Nanobody variants against a PaaD-like protein

The target is a PaaD-like protein (DUF59) from Methanosarcinaceae.

Target sequence: MRGDGTIVTKEEVIEVLKTCYDPEIPINIIDLGLVYGVEVERDRVQIKMTLTMPGCPMGELIIENVKRKVEAIEGVKEAKIELVWDPPWTPERISEEAMKRITK

Starting nanobody, numbered sequentially along the chain: AVQLQASGGGFVQPGGSLRLSCAASGFNFHIGVQGWFRQAPGKEREFVSYILIKFGYPYYEDSVKGRFTISRDNSKNTVYLQMNSLRAEDTATYYCAAKESVWEDDGFVETRYWGQGTQVTVSS

This is the structural model for those sequences.
């Protein structure tokens, strides 16, 4: 049990999501701007995200990998991934700070 | 094996222009990020520009915006850096670099590649 009654924090989930990469653009999904929202309620995590294009053949693989990695966090019992297409992703969603991190 | 071959360096007077080329082989040119870094003597290597290959989307370090243009030619697997209005502070060894996504046991991860440097010298 965490100090605030939460088993896992939003920040811990975001750090794990930074280990998940897009198959076509070698940038993690947080920096790429694919994650539209993260909500944590006790031991359940909900993630709203998109992909760089509809119909990506690797899309299901990415989603399953994200679910698996988030559910591997200590204290997470279930991760639910909501795939959305509105607003559509464009390269402009990559923040200036994230664009700089690509240079590392 | 992935190889990046940089060329096009040389000597130029301030205000001049040079065009660098980076030819890639052993790399999926249509998937990835490719660009340029530079290193002046006694300084750390610094970012110059890159392009998201799939979208043709460029990004520039602030000091080169408006003077440098990055572009790609998919038929030659080559990325170019057009350098205009060159200044003495642009003097450096320029390195082509690339990243691609590879599948490993636990999802996609990035893999990085560096080419050999090409010298750019801007001097009156």
């Amino acid at each position: 049990m965490r100090g605030d009654g939460t088993i896992v924090t939003k920040e811990e989930v975001i750090e794990v999501l930074k280990t998940c990469y897009d198959p076509e653009i070698p940038i993690n999904i947080i920096d790429l701007g694919l994650v539209y929202g993260v909500e944590v309620e006790r031991d359940r995590v909900q993630i709203k995200m998109t992909l760089t294009m509809p119909g990506c053949p690797m899309g299901e693989l990415i989603i399953e990998n994200v679910k698996r990695k988030v559910e591997a966090i200590e204290g997470v019992k279930e991760a639910k991934i909501e795939l959305v297409w509105d607003p559509p992703w464009t390269p402009e969603r990559i923040s200036e700070e994230a664009m700089k991190r690509i240079t590392k | 094996a992935v190889q990046l071959q940089a060329s096009g360096g040389g000597f130029v007077q301030p205000g001049g222009s040079l065009r660098l080329s980076c030819a890639a082989s052993g790399f999926n040119f249509h998937i990835g990020v490719q660009g340029w870094f530079r290193q002046a003597p006694g300084k750390e290597r610094e970012f110059v520009s890159y392009i998201l290959i799939k979208f043709g989307y460029p990004y520039y370090e602030d000091s080169v915006k408006g003077r440098f243009t990055i572009s790609r030619d998919n038929s030659k697997n080559t990325v170019y850096l057009q350098m205009n209005s060159l200044r003495a502070e642009d003097t450096a060894t320029y390195y082509c670099a690339a990243k691609e996504s590879v599948w490993e046991d636990d999802g996609f991860v990035e893999t990085r590649y560096w080419g050999q440097g090409t010298q750019v010298t801007v001097s009156s």

All structures and effects on binding here are computed predictions, not measured results.

True or false: the Y59I mutant would outperform the starting nanobody in binding the target.

Prediction: False, the two would tie, so the start remains the running best. Y59, in the binder's CDR2, hydrogen-bonds to target E96 and rests against E96 and M99. Isoleucine keeps only M99, while binder L52 gains contact with target I102, which may offset the loss.

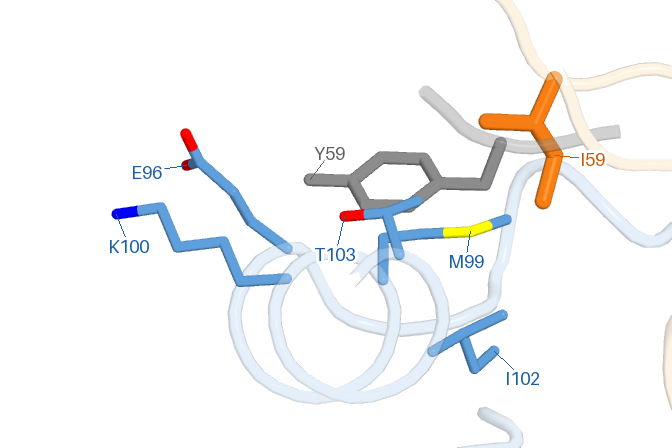
Y59I, with the old side chain gray, the new one orange, and target E96, M99, K100, I102 and T103 blue. These views use one predicted model apiece and draw its polar contacts as dashes; the description keeps to bonds found in a majority of the models.

In what direction, if any, would Y59R move binding to the target?

Prediction: Downward. Arginine might seem a natural partner for the target's acidic E96, but it forms no salt bridge and touches only target M99. Unlike isoleucine, it brings no new contact elsewhere, perhaps leaving the loss uncompensated.

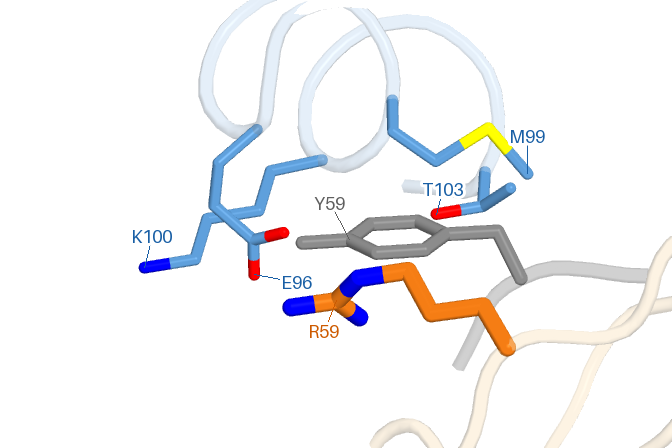
Y59R beside target E96, M99, K100 and T103.

Can you tell me how binding shifts, if at all, with Y50V?

Prediction: It probably shifts downward. Y50 in CDR2 hydrogen-bonds to the backbone of target M99 and lies against the helical M99, I102 and T103. Valine only grazes the last two, and may be too short to fill the space.

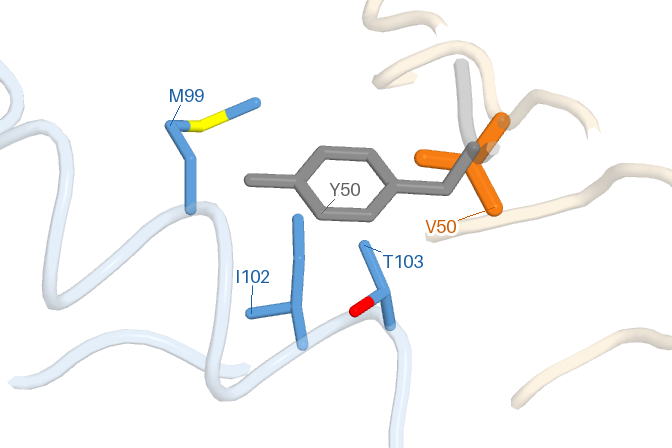
Y50V beside target M99, I102 and T103.

If we introduce E100T, should we expect the binder to improve?

Prediction: No, expect a decline. This CDR3 position hardly reaches target P26 with either side chain. Elsewhere, binder F108 gains contact with target D22 and binder Y59 loses its packing against target E96, but the contacts do not clearly explain the result.

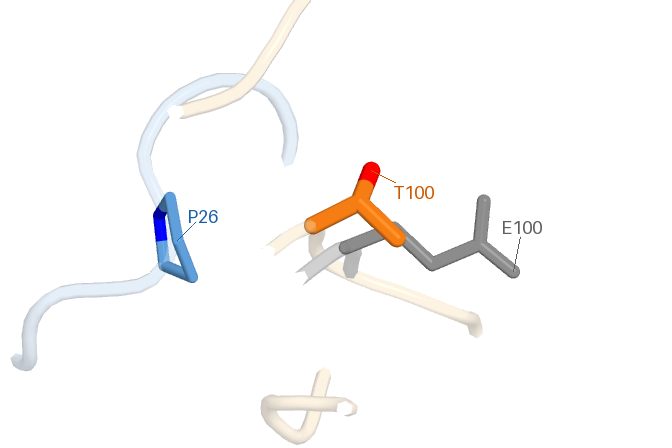
E100T near target P26.

Does the G56N+W103R mutant retain less affinity for the target than the running best?

Prediction: No, it is expected to hold more, and it becomes the running best. Position 56 in CDR2 has no lasting target contact before or after. In CDR3, W103 leans on target L61, whereas arginine brushes target Y21, D22 and P23. Binder K54 gains a salt bridge to target D22, and binder F55 reaches target I94. A positive charge may suit the acidic loop around D22, but neither swap can be credited alone.

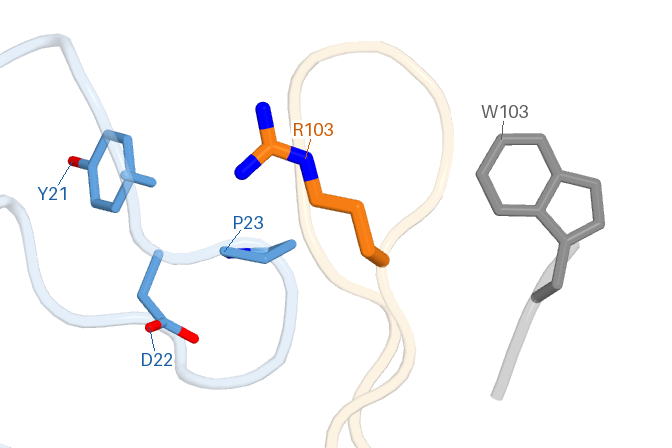
W103R near target Y21, D22 and P23, with the old binder laid onto the new pose.

Could you let me know whether K99A tends to improve or spoil binding?

Prediction: It seems to do neither, so K99 stays. This CDR3 lysine hydrogen-bonds to the backbone of target I102, while alanine touches target P26. The binder repositions, losing its K54 salt bridge to target D22 but gaining a hydrogen bond from its Y59 to the backbone of target P91. Such trades may cancel out.

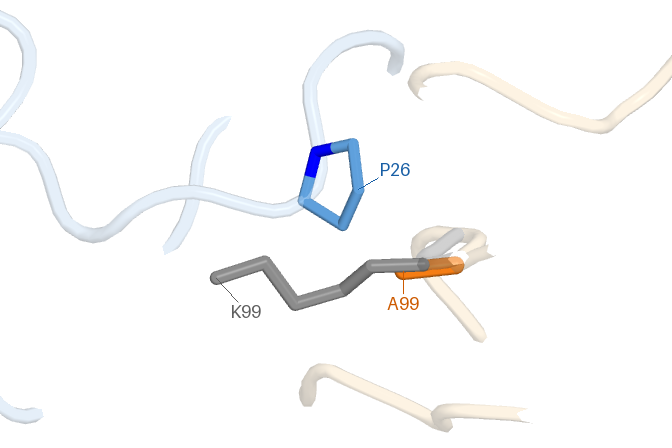
K99A near target P26, with the old binder laid onto the new pose.

True or false: the Y59T mutant would outperform the running best.

Prediction: False, it would underperform. Binder Y59 now spans target E96, M99, K100 and T103, with a hydrogen bond to E96. Threonine keeps only M99, and binder V33, F55 and F108 each lose a contact. A small polar side chain appears to cover this helical surface poorly.

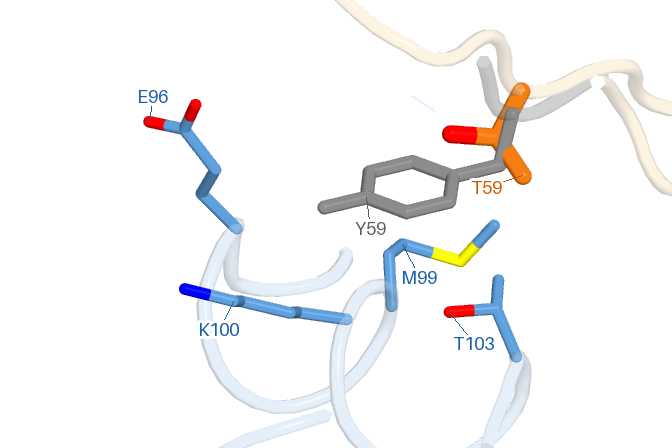
Y59T beside target E96, M99, K100 and T103.

In what direction, if any, would Y57R+F108W move binding?

Prediction: No direction; it stays put, and neither swap is kept. In CDR2, R57 gives up tyrosine's contact with target E92 but hydrogen-bonds to the backbone of target P91 and I94. It also forms a salt bridge with target E96, which binder Y59 releases. In CDR3, W108 trades target P23 for E24. The pair seems largely to exchange one set of interactions for another.

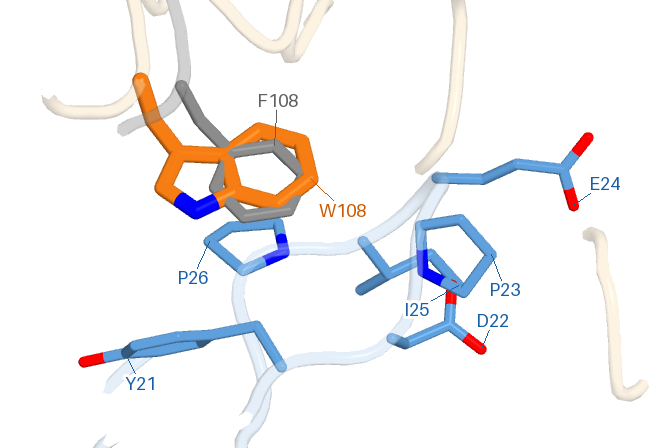
F108W beside target residues Y21 through P26.

Can you tell me how binding shifts, if at all, with S101W?

Prediction: It shifts upward, and this mutant becomes the running best. S101 in CDR3 touches only target P26. Tryptophan reaches target I25, P26 and I102, and binder L52 also gains contact with I25. The large ring plausibly buries a hydrophobic patch where the target's loop meets a helix.

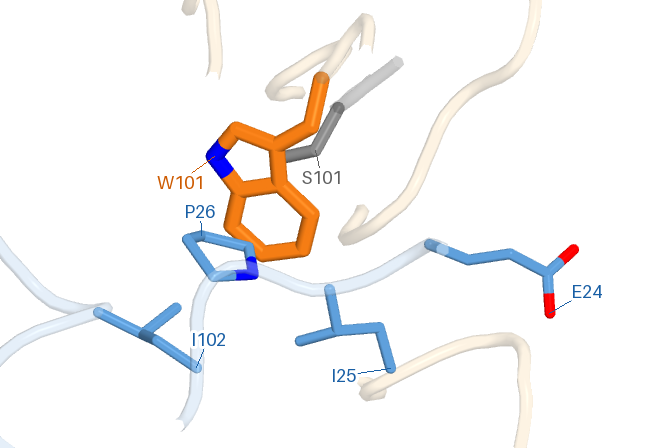
S101W beside target E24, I25, P26 and I102.

If we introduce Y50L+F108V, should we expect the binder to improve?

Prediction: No, expect a decline. Binder L50 keeps target I102 and T103 but loses both packing and the hydrogen bond at M99. Binder F108 lies along target Y21 and P23 through P26, while valine reaches only E24 and P26. Both swaps reduce coverage, and this mutant alone cannot apportion the cost.

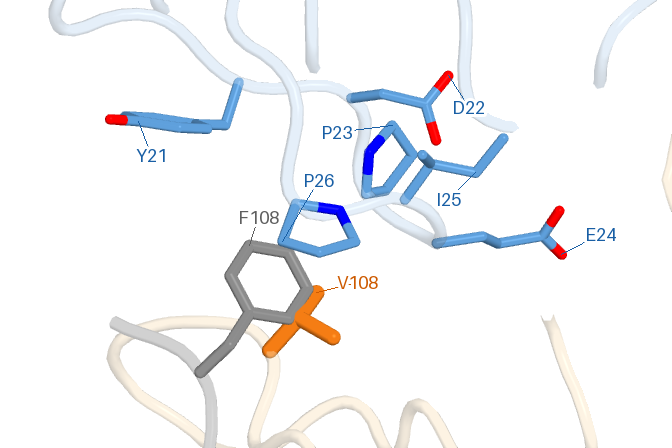
F108V beside target residues Y21 through P26.

Does the W101G+R103F mutant retain less affinity than the running best?

Prediction: Yes, it is expected to retain far less. Glycine removes the binder's ring from target I25, P26 and I102, leaving a faint touch on P26. Binder F103 settles against target Y21 and P23 but lacks the hydrogen bond that R103 now makes to the backbone of target D22. Uncovering the hydrophobic patch is a plausible cost, though either swap could contribute.

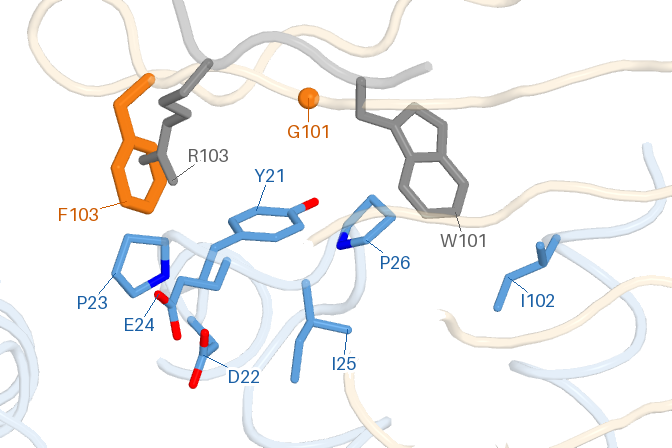
W101G+R103F beside target Y21 through P26 and I102.

Could you let me know whether K99F tends to improve or spoil binding?

Prediction: It seems to do neither, and is not kept. Binder K99 now hydrogen-bonds to the target backbone at I102 and K104. Phenylalanine rests on I102 instead, and binder R112 picks up a hydrogen bond to that residue's backbone, possibly standing in for the lysine.

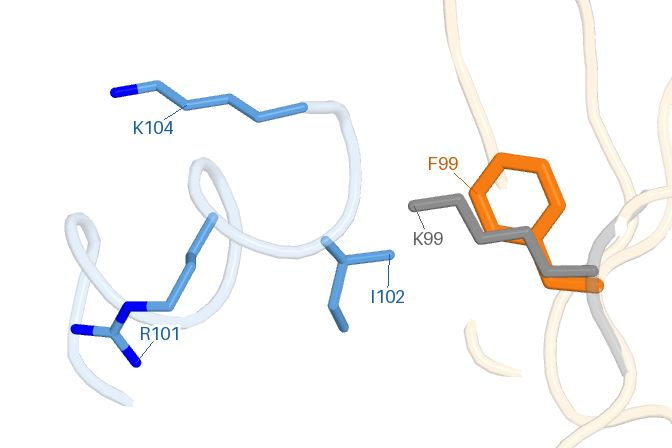
K99F beside target R101, I102 and K104.

True or false: the Y59F+K99R mutant would outperform the running best.

Prediction: False, it would underperform. Binder F59 preserves tyrosine's packing but has no hydroxyl to bond with target E96, and the binder's acidic D62 now sits near that same acidic residue. Binder R99 keeps the backbone bond to target I102 but loses the one to K104. Poorer polar pairing may be responsible, although the two swaps are not separated.

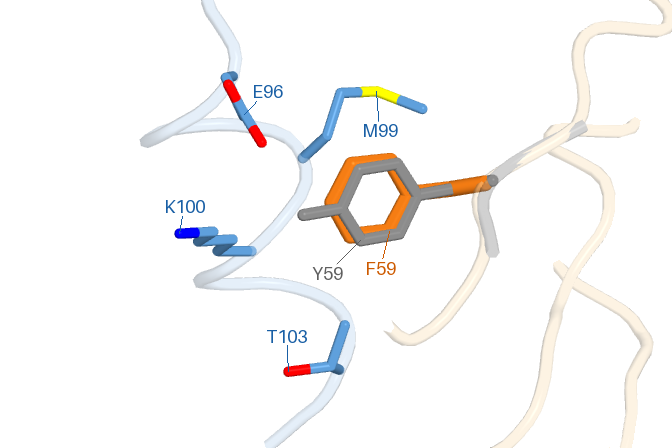
Y59F beside target E96, M99, K100 and T103.

In what direction, if any, would R112E move binding?

Prediction: No direction; it stays put, and R112 remains. This CDR3 arginine hydrogen-bonds to the backbone of K104, the target's last residue. Glutamate only skims K104 and forms no salt bridge, suggesting that the original bond contributes little.

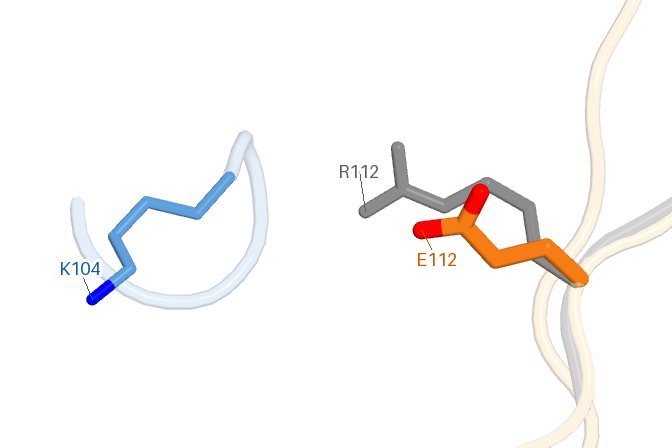
R112E near target K104.

Can you tell me how binding shifts, if at all, with R112I?

Prediction: It doesn't shift, and the running best stands. Isoleucine loses the bond to target K104 and makes no stable contact in its place. With positive, negative and hydrophobic side chains faring alike, binder position 112 looks peripheral.

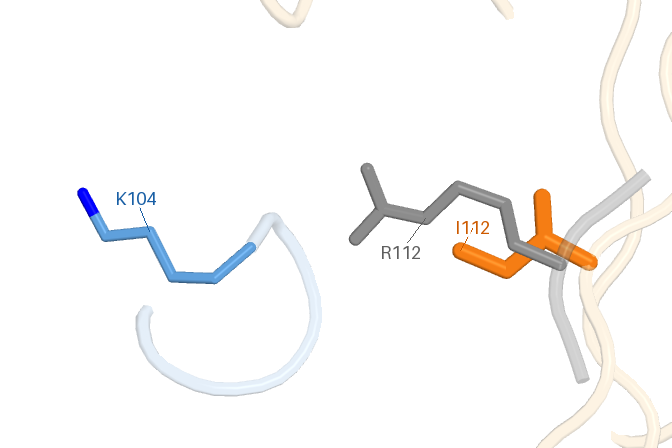
R112I near target K104.

If we introduce Y50L alone, should we expect the binder to improve?

Prediction: No, expect no meaningful change, so Y50 stays. Leucine loses the hydrogen bond and packing at target M99 but holds I102 and T103, which valine scarcely reaches. Hydrophobic reach may therefore matter more than the hydroxyl. This also points to F108V, alone or in combination, as the liability in Y50L+F108V.

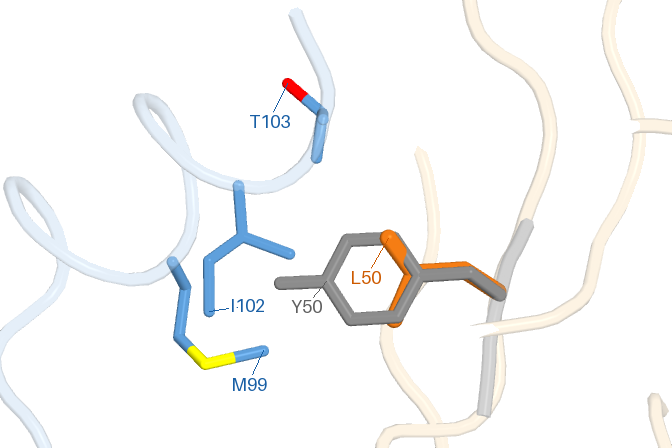
Y50L beside target M99, I102 and T103.

Does the W101A+R112E mutant retain less affinity than the running best?

Prediction: Yes, its modelled affinity is far lower. Binder A101 keeps target P26 but loses I25 and I102, and binder E112 gives up the bond to target K104. The binder also repositions, and its F55, K99 and F108 each lose a contact. Since R112E alone makes little difference, removing the tryptophan is the likely cause.

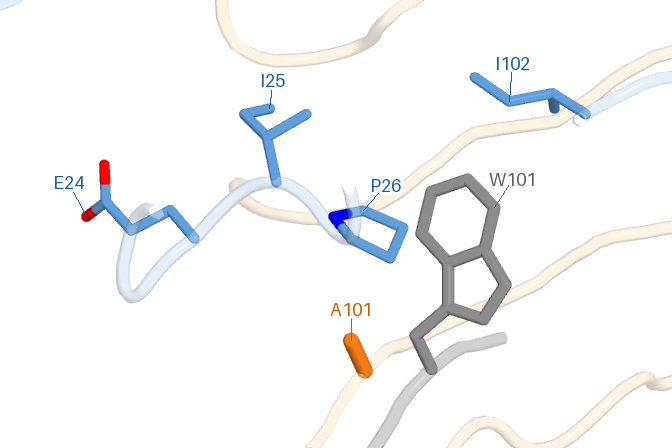
W101A beside target E24, I25, P26 and I102.

Could you let me know whether K54S tends to improve or spoil binding?

Prediction: It tends to spoil it. K54 in CDR2 forms salt bridges with target D22 and E24 and lies against E24 and I25. Serine hardly reaches this loop, and binder L52 loses target I25 too. Lysine's charge and length both appear to suit the site.

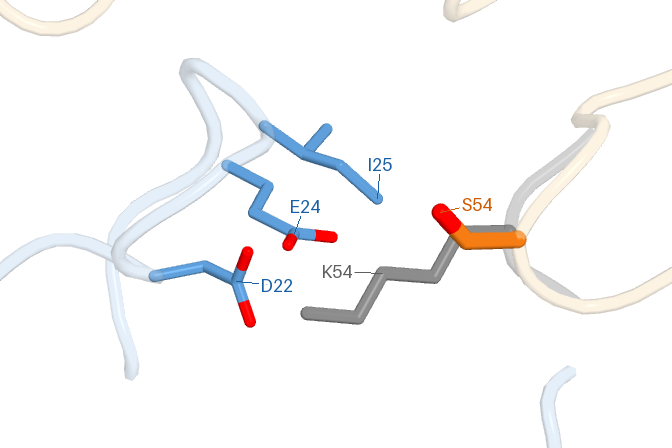
K54S beside target D22, E24 and I25.

The best design overall carries G56N+W103R+S101W and is predicted to bind far better than the start.

Final sequence: AVQLQASGGGFVQPGGSLRLSCAASGFNFHIGVQGWFRQAPGKEREFVSYILIKFNYPYYEDSVKGRFTISRDNSKNTVYLQMNSLRAEDTATYYCAAKEWVREDDGFVETRYWGQGTQVTVSS

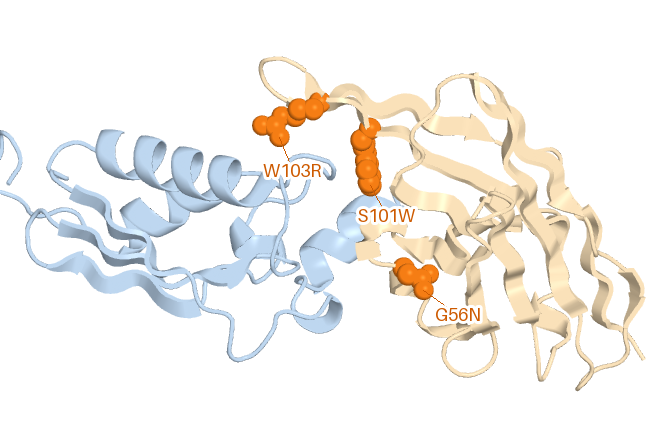
The final complex, with the target pale blue, the binder pale orange and side chains that differ from the start as orange spheres.

What does this target want from a binder?

The predictions favor covering both the target's Y21 to P26 loop and its P91 to T103 stretch. The clearest preference is for tryptophan at binder position 101, bridging target I25, P26 and I102. They also favor a long, positive side chain at binder position 54 facing target D22 and E24, and an aromatic ring at binder position 108 along the same loop. Binder N56 and R103 are favored as a pair, with their separate roles unresolved.

Against the target's helical surface, the predictions support tyrosine at binder position 59, although isoleucine ties in the starting design, and tyrosine or leucine at position 50. Binder F55 sits among hydrophobic target residues, but no swap tests it.

Binder position 99 tolerates alanine or phenylalanine, and 112 tolerates glutamate or isoleucine. The binder swaps to avoid are small residues at 101 above all, then serine at 54, arginine or threonine at 59, threonine at 100, the Y59F+K99R pair, and probably valine at 50 or 108.